Substitutions in a minibinder against a Collinsella DUF4406 protein

The binder covers a patch of helices and loops, bearing both charged and nonpolar side chains, on the DUF4406 domain-containing protein of Collinsella sp. AF31-11. All structures and binding outcomes here come from computation, and none is a measurement.

Target sequence: MKKAMISQPMAGKTDEEIVEDRERAVAALTAMGYEVVNTYFSDKWYSDEAMKGRGVVQVPLCYLAKSLENMSLCHAAYFVKGWEDARGCRIEHEAAEAYGLEVIHE

Starting design, a 74-residue minibinder: SRRERRERLRRLRRFRRRLERLLERNPDNERLREMREEIIEMERRILSGDSLNDDEFHFFLGRVVNVMIQVEFQ

The predicted pose of the binder on its target:
Amino acid sequence: MKKAMISQPMAGKTDEEIVEDRERAVAALTAMGYEVVNTYFSDKWYSDEAMKGRGVVQVPLCYLAKSLENMSLCHAAYFVKGWEDARGCRIEHEAAEAYGLEVIHE
Amino acid sequence: SRRERRERLRRLRRFRRRLERLLERNPDNERLREMREEIIEMERRILSGDSLNDDEFHFFLGRVVNVMIQVEFQ
């Protein structure tokens, strides 16, 4: 089964909006026949202790690196409306295009 | 700020309660149990006055939502 990731903006969104955006994206990707990649967040490599232990200075960049690693598992990336205003989403979008993933815009 | 910290705590507690309801229906789900522990630790960090930038907080919320949606709709 083909895999997809979701890129969704978070800043300025209410809790309800964040959940609704994700639900909508999951429903769309499932209808297209994708398995949505859900990162299991027990990965101790990205715990505060592990990042500090290996000298991570730019924590948000380290989180983006994890997101890009998840993207490497995927055939497609789905971009929620408003992604253009979020730095992390813009970088993910550039990576998806540059490396030939199917880019799906909401 | 102190107001921003209180708001973040309120949001985390709302998500924690939603996640705890999922745990009641799925008591052996390791992903839910681990996420609950992470939320509690994040609450502790905020209560202790740790500075947490917007990117770190939003990334954490994204992780919480991913776990909840995965359980509720799969």

Each candidate makes substitutions in the binder, starting from the best design so far, and is compared with that design.

1. What does L61->Q do in helix 3? Prediction: affinity falls sharply, and the starting design stays. Binder L61 only grazes the target's M10 and I18, yet with glutamine no reliable pose emerges. Such light contacts hardly explain the loss; leucine may also support the binder's own fold.

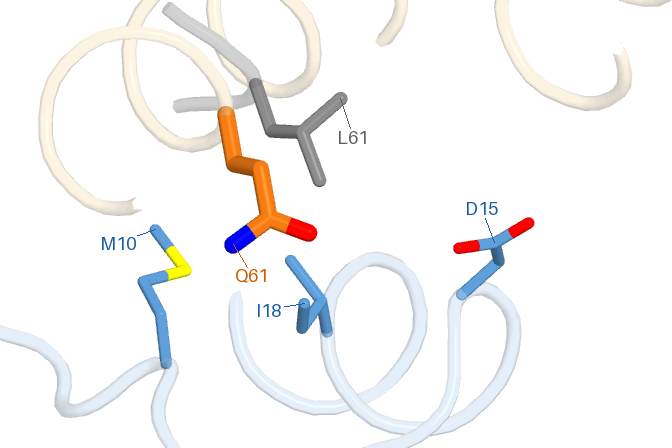
L61->Q near target M10, D15 and I18, with the old side chain gray, the new one orange and target residues blue. These views use one predicted model apiece and draw its polar contacts as dashes; some don't hold up in repeat predictions, and the text doesn't count them.

2. How does R14->M + F15->K fare in helix 1? Prediction: it ranks far worse and is dropped. Binder R14 forms a salt bridge with target D15, while F15 rests against target D15 and V19. The pair removes both a charge partner and an aromatic ring, and the complex cannot be modelled confidently.

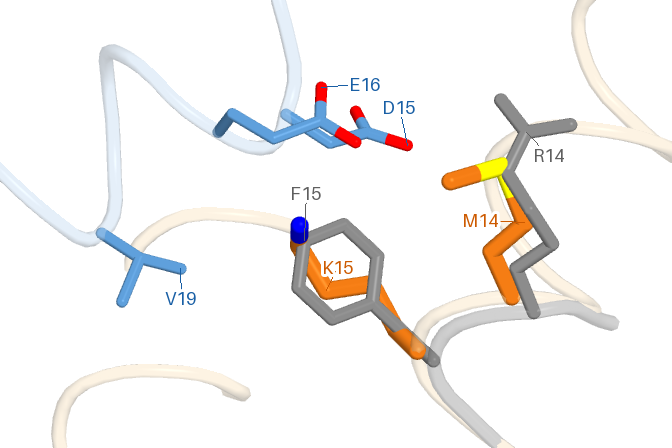
R14->M + F15->K, overlaid on the earlier pose, beside target D15, E16 and V19.

3. What follows from E41->R + H58->R, in helices 2 and 3? Prediction: affinity rises, and both are carried forward. Binder E41 has no steady partner, whereas R41 pairs with target D43. H58 touches target M10 and A11; R58 lies against target M10, G88 and C89 and bridges to E92. Both arginines meet acidic side chains, a plausible benefit, but the pose also shifts and neither can be credited alone.

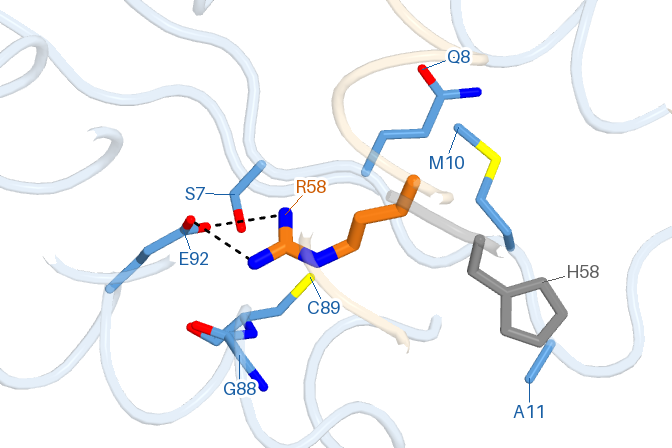
H58->R among target M10, G88, C89 and E92.

4. What about N53->D + N66->G, in a loop and helix 3? Prediction: the effect is positive, and both are kept. Binder N53 contacts target P60 and Y63; aspartate keeps P60 and adds a salt bridge to target R87. Binder N66 leans on target N38, while glycine just brushes N38 and R22. The new charge pair may help, though the substitutions are not tested separately.

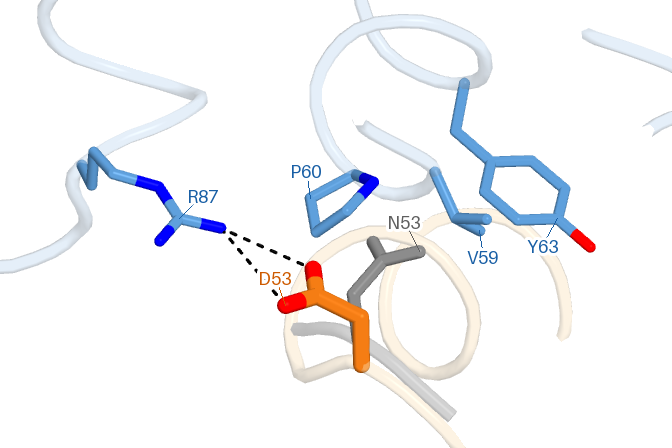
N53->D near target P60, Y63 and R87.

5. How does R14->E + R63->E compare, in helices 1 and 3? Prediction: it ranks worse and is set aside. Binder position 14 loses its salt bridge to target D15, position 63 trades target N38 and Y40 for T39, and the pose moves. Two charge reversals may be a poor match for this acid-rich surface.

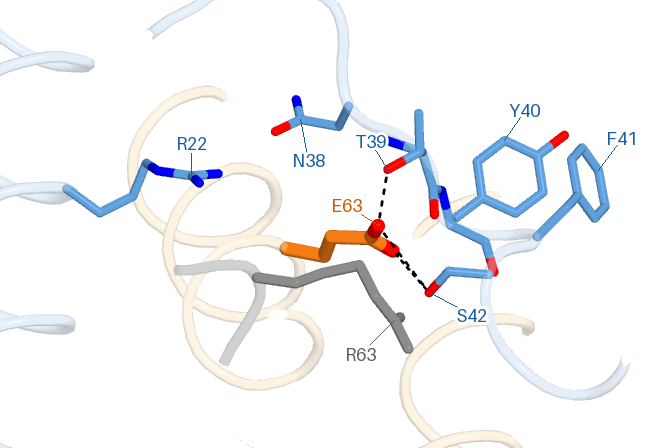
R63->E beside target N38, T39 and Y40.

6. What does R58->K + I69->T do in helix 3? Prediction: affinity drops steeply, so neither is kept. Binder R58 contacts target Q8, M10, G88 and C89 and pairs with E92; I69 sits against target R22 and E23. Lysine keeps the charge with less reach, and threonine adds polarity. Either could account for the lack of a dependable pose.

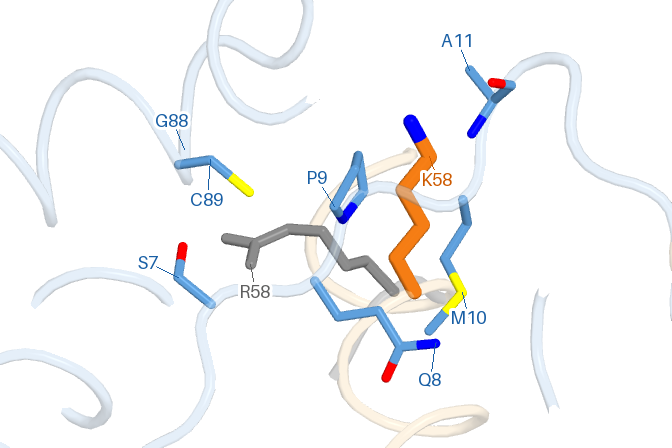
R58->K, overlaid on the earlier pose, near target Q8, M10, G88 and C89.

7. And I69->R alone, in helix 3? Prediction: the effect is strongly negative, and isoleucine stays. Arginine could in principle pair with target E23, but no convincing pose results. Binder I69 nestles against target R22 and E23, and a long, positive replacement may crowd that spot or repel R22.

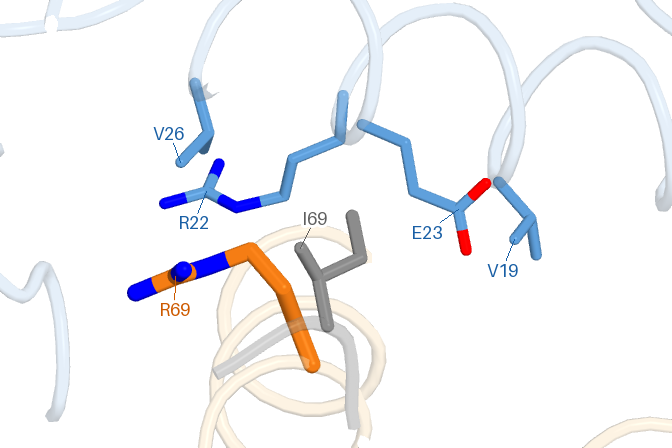
I69->R beside target R22, E23 and V26.

8. What happens with I69->V at the same position? Prediction: affinity rises, and valine is carried forward. It retains target R22 and E23 and adds V26, while binder F15 and V65 both gain contact with target I18. A smaller nonpolar side chain seems to let the helices settle together.

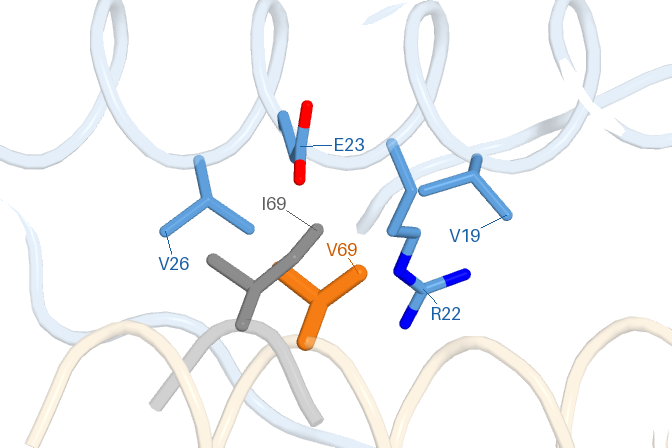
I69->V beside target R22, E23 and V26.

9. How does R45->K + E56->F fare, in helices 2 and 3? Prediction: affinity is about unchanged, and the best design so far stands. Lysine loses binder R45's salt bridge to target D48. Binder E56 contacts target V59, P60 and Y63, whereas phenylalanine meets F41 and Y63. Aromatic packing may offset the lost charge pair, or neither may matter much.

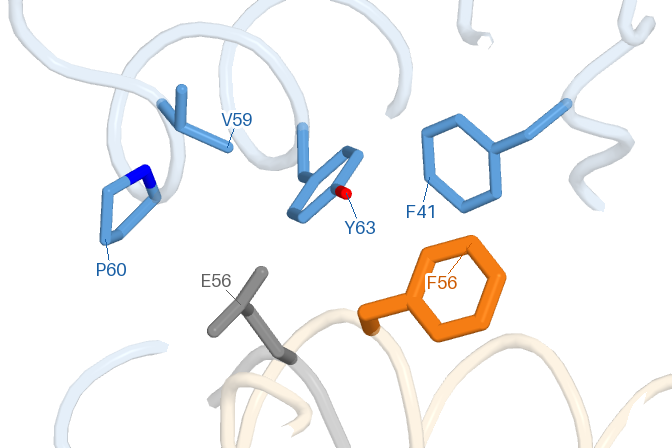
E56->F among target F41, V59, P60 and Y63.

10. What is the effect of V65->T in helix 3? Prediction: negative, so valine remains. Binder V65 fits against target I18, V19 and R22; threonine keeps the last two but loses I18. The side chains are similar in size, which suggests that a hydroxyl suits this nonpolar patch less well than a methyl.

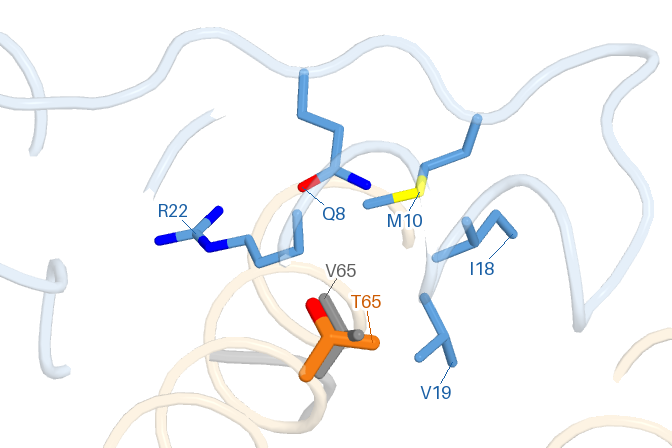
V65->T facing target I18, V19 and R22.

11. Where does D55->Y + Q70->I, in helix 3, rank? Prediction: far worse, and it is discarded. Binder D55 has a salt bridge to target R87 and a hydrogen bond to the G88 backbone; tyrosine instead lies on target P60 and Y63. Isoleucine exchanges binder Q70's hydrogen bond to target N38 for contact with V36. The new packing apparently cannot replace these polar links.

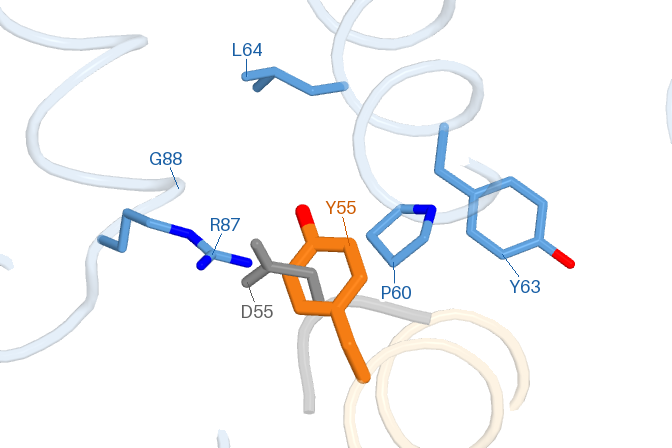
D55->Y near target P60, Y63, R87 and G88.

12. What comes of F59->V + V65->Y in helix 3? Prediction: affinity falls heavily, and neither is retained. Binder F59 sits among target F41, Y63, L64 and S67, and V65 against target I18, V19 and R22. No trustworthy pose is found, perhaps because valine underfills the first site, tyrosine overfills the second, or both.

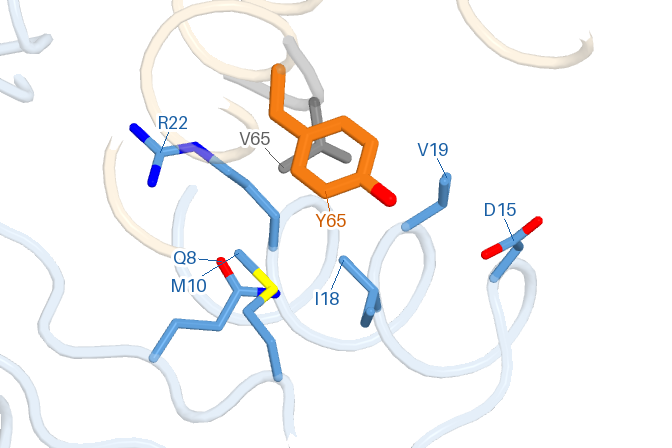
V65->Y facing target I18, V19 and R22.

13. How does R58->Y + F59->Y compare, in helix 3? Prediction: it ranks about level and is not adopted. Binder Y58 contacts target M10 and A11, giving up arginine's links to Q8, G88, C89 and E92. Of binder F59's partners, Y59 keeps only target Y63. Binder G66 gains a backbone hydrogen bond to target N38, but the contacts do not really explain why so many losses are tolerated.

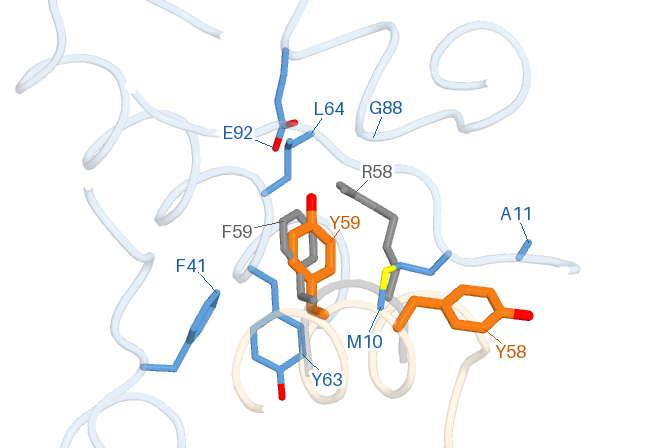
R58->Y + F59->Y near target M10, A11, F41, Y63 and E92.

14. What does F15->Y do in helix 1? Prediction: the effect is large and negative, and phenylalanine stays. Binder F15 covers target D15, I18 and V19, whereas tyrosine touches only D15. The added hydroxyl probably keeps the ring from seating on the two nonpolar residues.

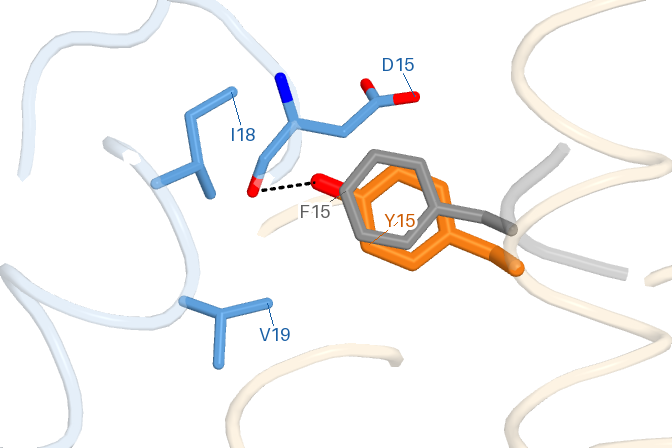
F15->Y beside target D15, I18 and V19.

15. How does R11->L fare in helix 1? Prediction: it ranks better and becomes the best design so far. Binder R11 hydrogen-bonds to the target's K13 backbone and pairs with D15; leucine instead packs against target T14, D15 and I18. Binder R18 switches its salt bridge from target E16 to D15, so the design seems to gain nonpolar contact while D15 keeps a partner.

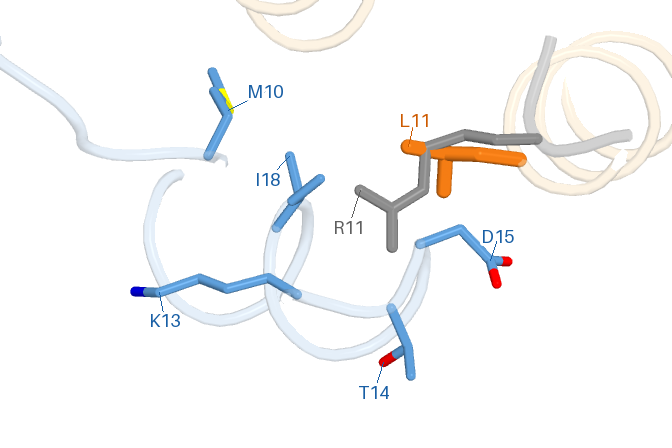
R11->L near target K13, T14, D15 and I18.

16. What follows from R14->K + D55->G, in helices 1 and 3? Prediction: affinity falls a long way, and the candidate is dropped. Lysine loses binder R14's contact with target D15. Glycine forfeits binder D55's bonds to target R87 and G88 and scarcely reaches Y63. It may also loosen the helix, though the blame cannot be divided.

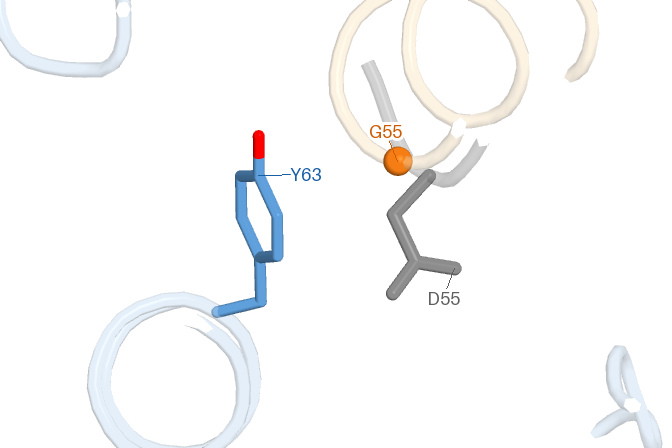
D55->G near target Y63, with the old binder overlaid on the new pose.

17. What about R58->F in helix 3? Prediction: it ranks worse, so arginine stays. The ring contacts target M10 and A11 but loses G88, C89 and the E92 salt bridge, and binder D55 loses its hydrogen bond to target G88. These polar links probably help, although candidate 13 holds level without the E92 bridge when position 59 also changes.

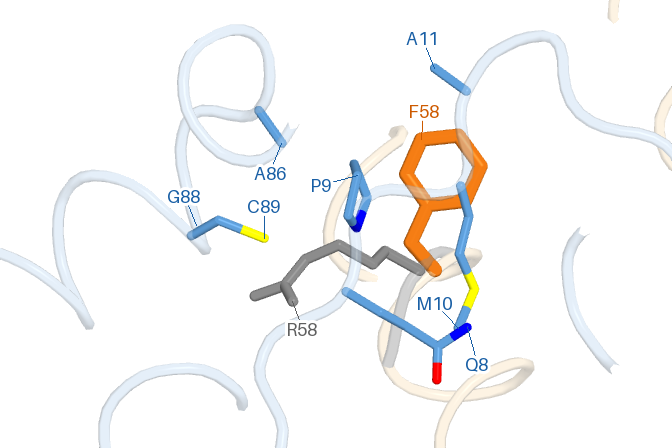
R58->F among target M10, A11, G88 and C89.

18. What is the effect of F73->W at the end of helix 3? Prediction: essentially neutral, and phenylalanine is retained. Binder F73 rests on target V26, and tryptophan reaches A27 as well. This edge of the interface appears to accept a larger ring without rewarding it.

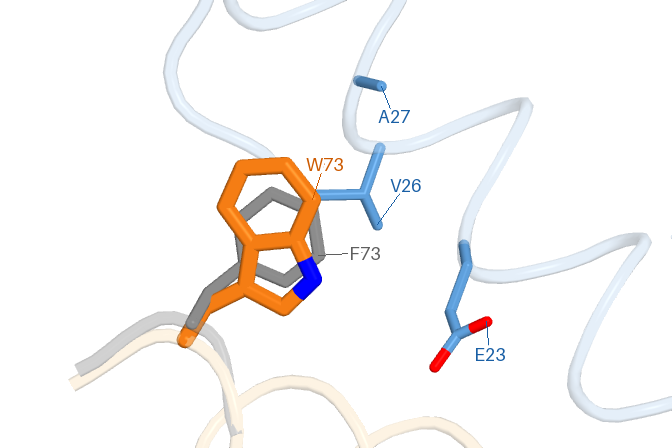
F73->W beside target V26 and A27.

19. How does L11->Q + R14->L fare in helix 1? Prediction: affinity falls markedly, and neither is kept. Glutamine swaps binder L11's packing on target T14, D15 and I18 for hydrogen bonds to the M10 and K13 backbone. Binder L14 keeps arginine's contact with target D15 and adds T14, but has no charge. Binder F15 also loses target V19, so weaker nonpolar packing may contribute.

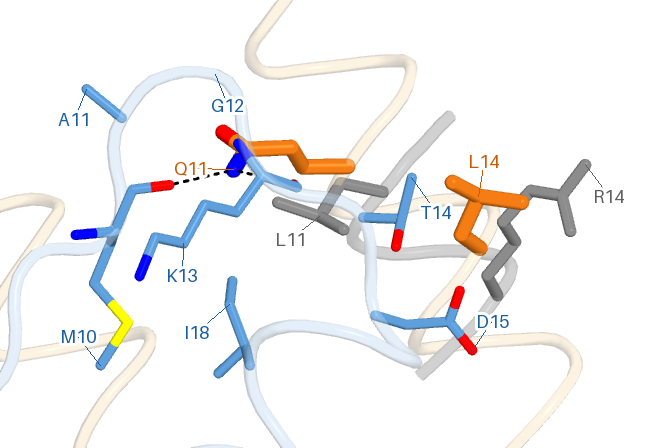
L11->Q + R14->L near target M10, K13, T14, D15 and I18.

The best design overall is candidate 15, carrying R11->L + E41->R + N53->D + H58->R + N66->G + I69->V. Its predicted affinity is far above that of the starting design, and its interface is modelled with confidence.

Final sequence: SRRERRERLRLLRRFRRRLERLLERNPDNERLREMREEIIRMERRILSGDSLDDDEFRFFLGRVVGVMVQVEFQ

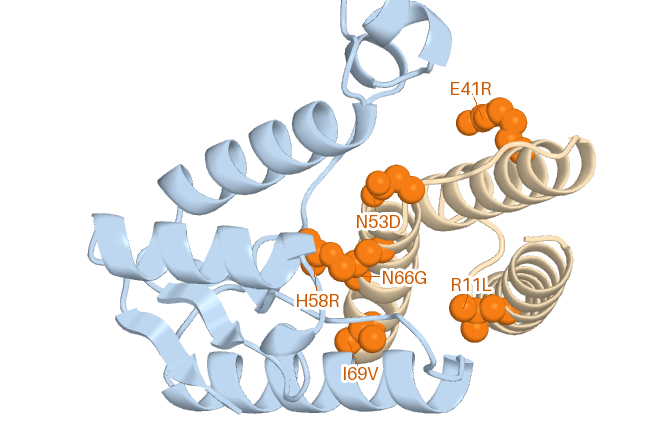
The final complex, with the target pale blue, the binder pale orange and side chains that differ from the start as orange spheres.

What does this target want from a binder? The predictions favor well-fitted nonpolar side chains along the target helix bearing I18, V19 and V26: binder L11, F15, V65 and V69, with phenylalanine or tryptophan at 73. They also favor L61 beside target M10 and, less certainly, an aromatic ring at binder position 59 against target Y63.

Around this packing, the predictions favor complementary charges: binder R58 for target E92, D53 and D55 for target R87, R41 for target D43, and R14 and R18 near target D15. Much of that evidence comes from paired substitutions, as does the support for binder G66. Every candidate replacing R14 or D55 ranks worse, but always with a second change present.

The substitutions to avoid, according to the predictions, are an added hydroxyl at binder position 15 or 65, glutamine at 61, arginine at 69 and phenylalanine at 58.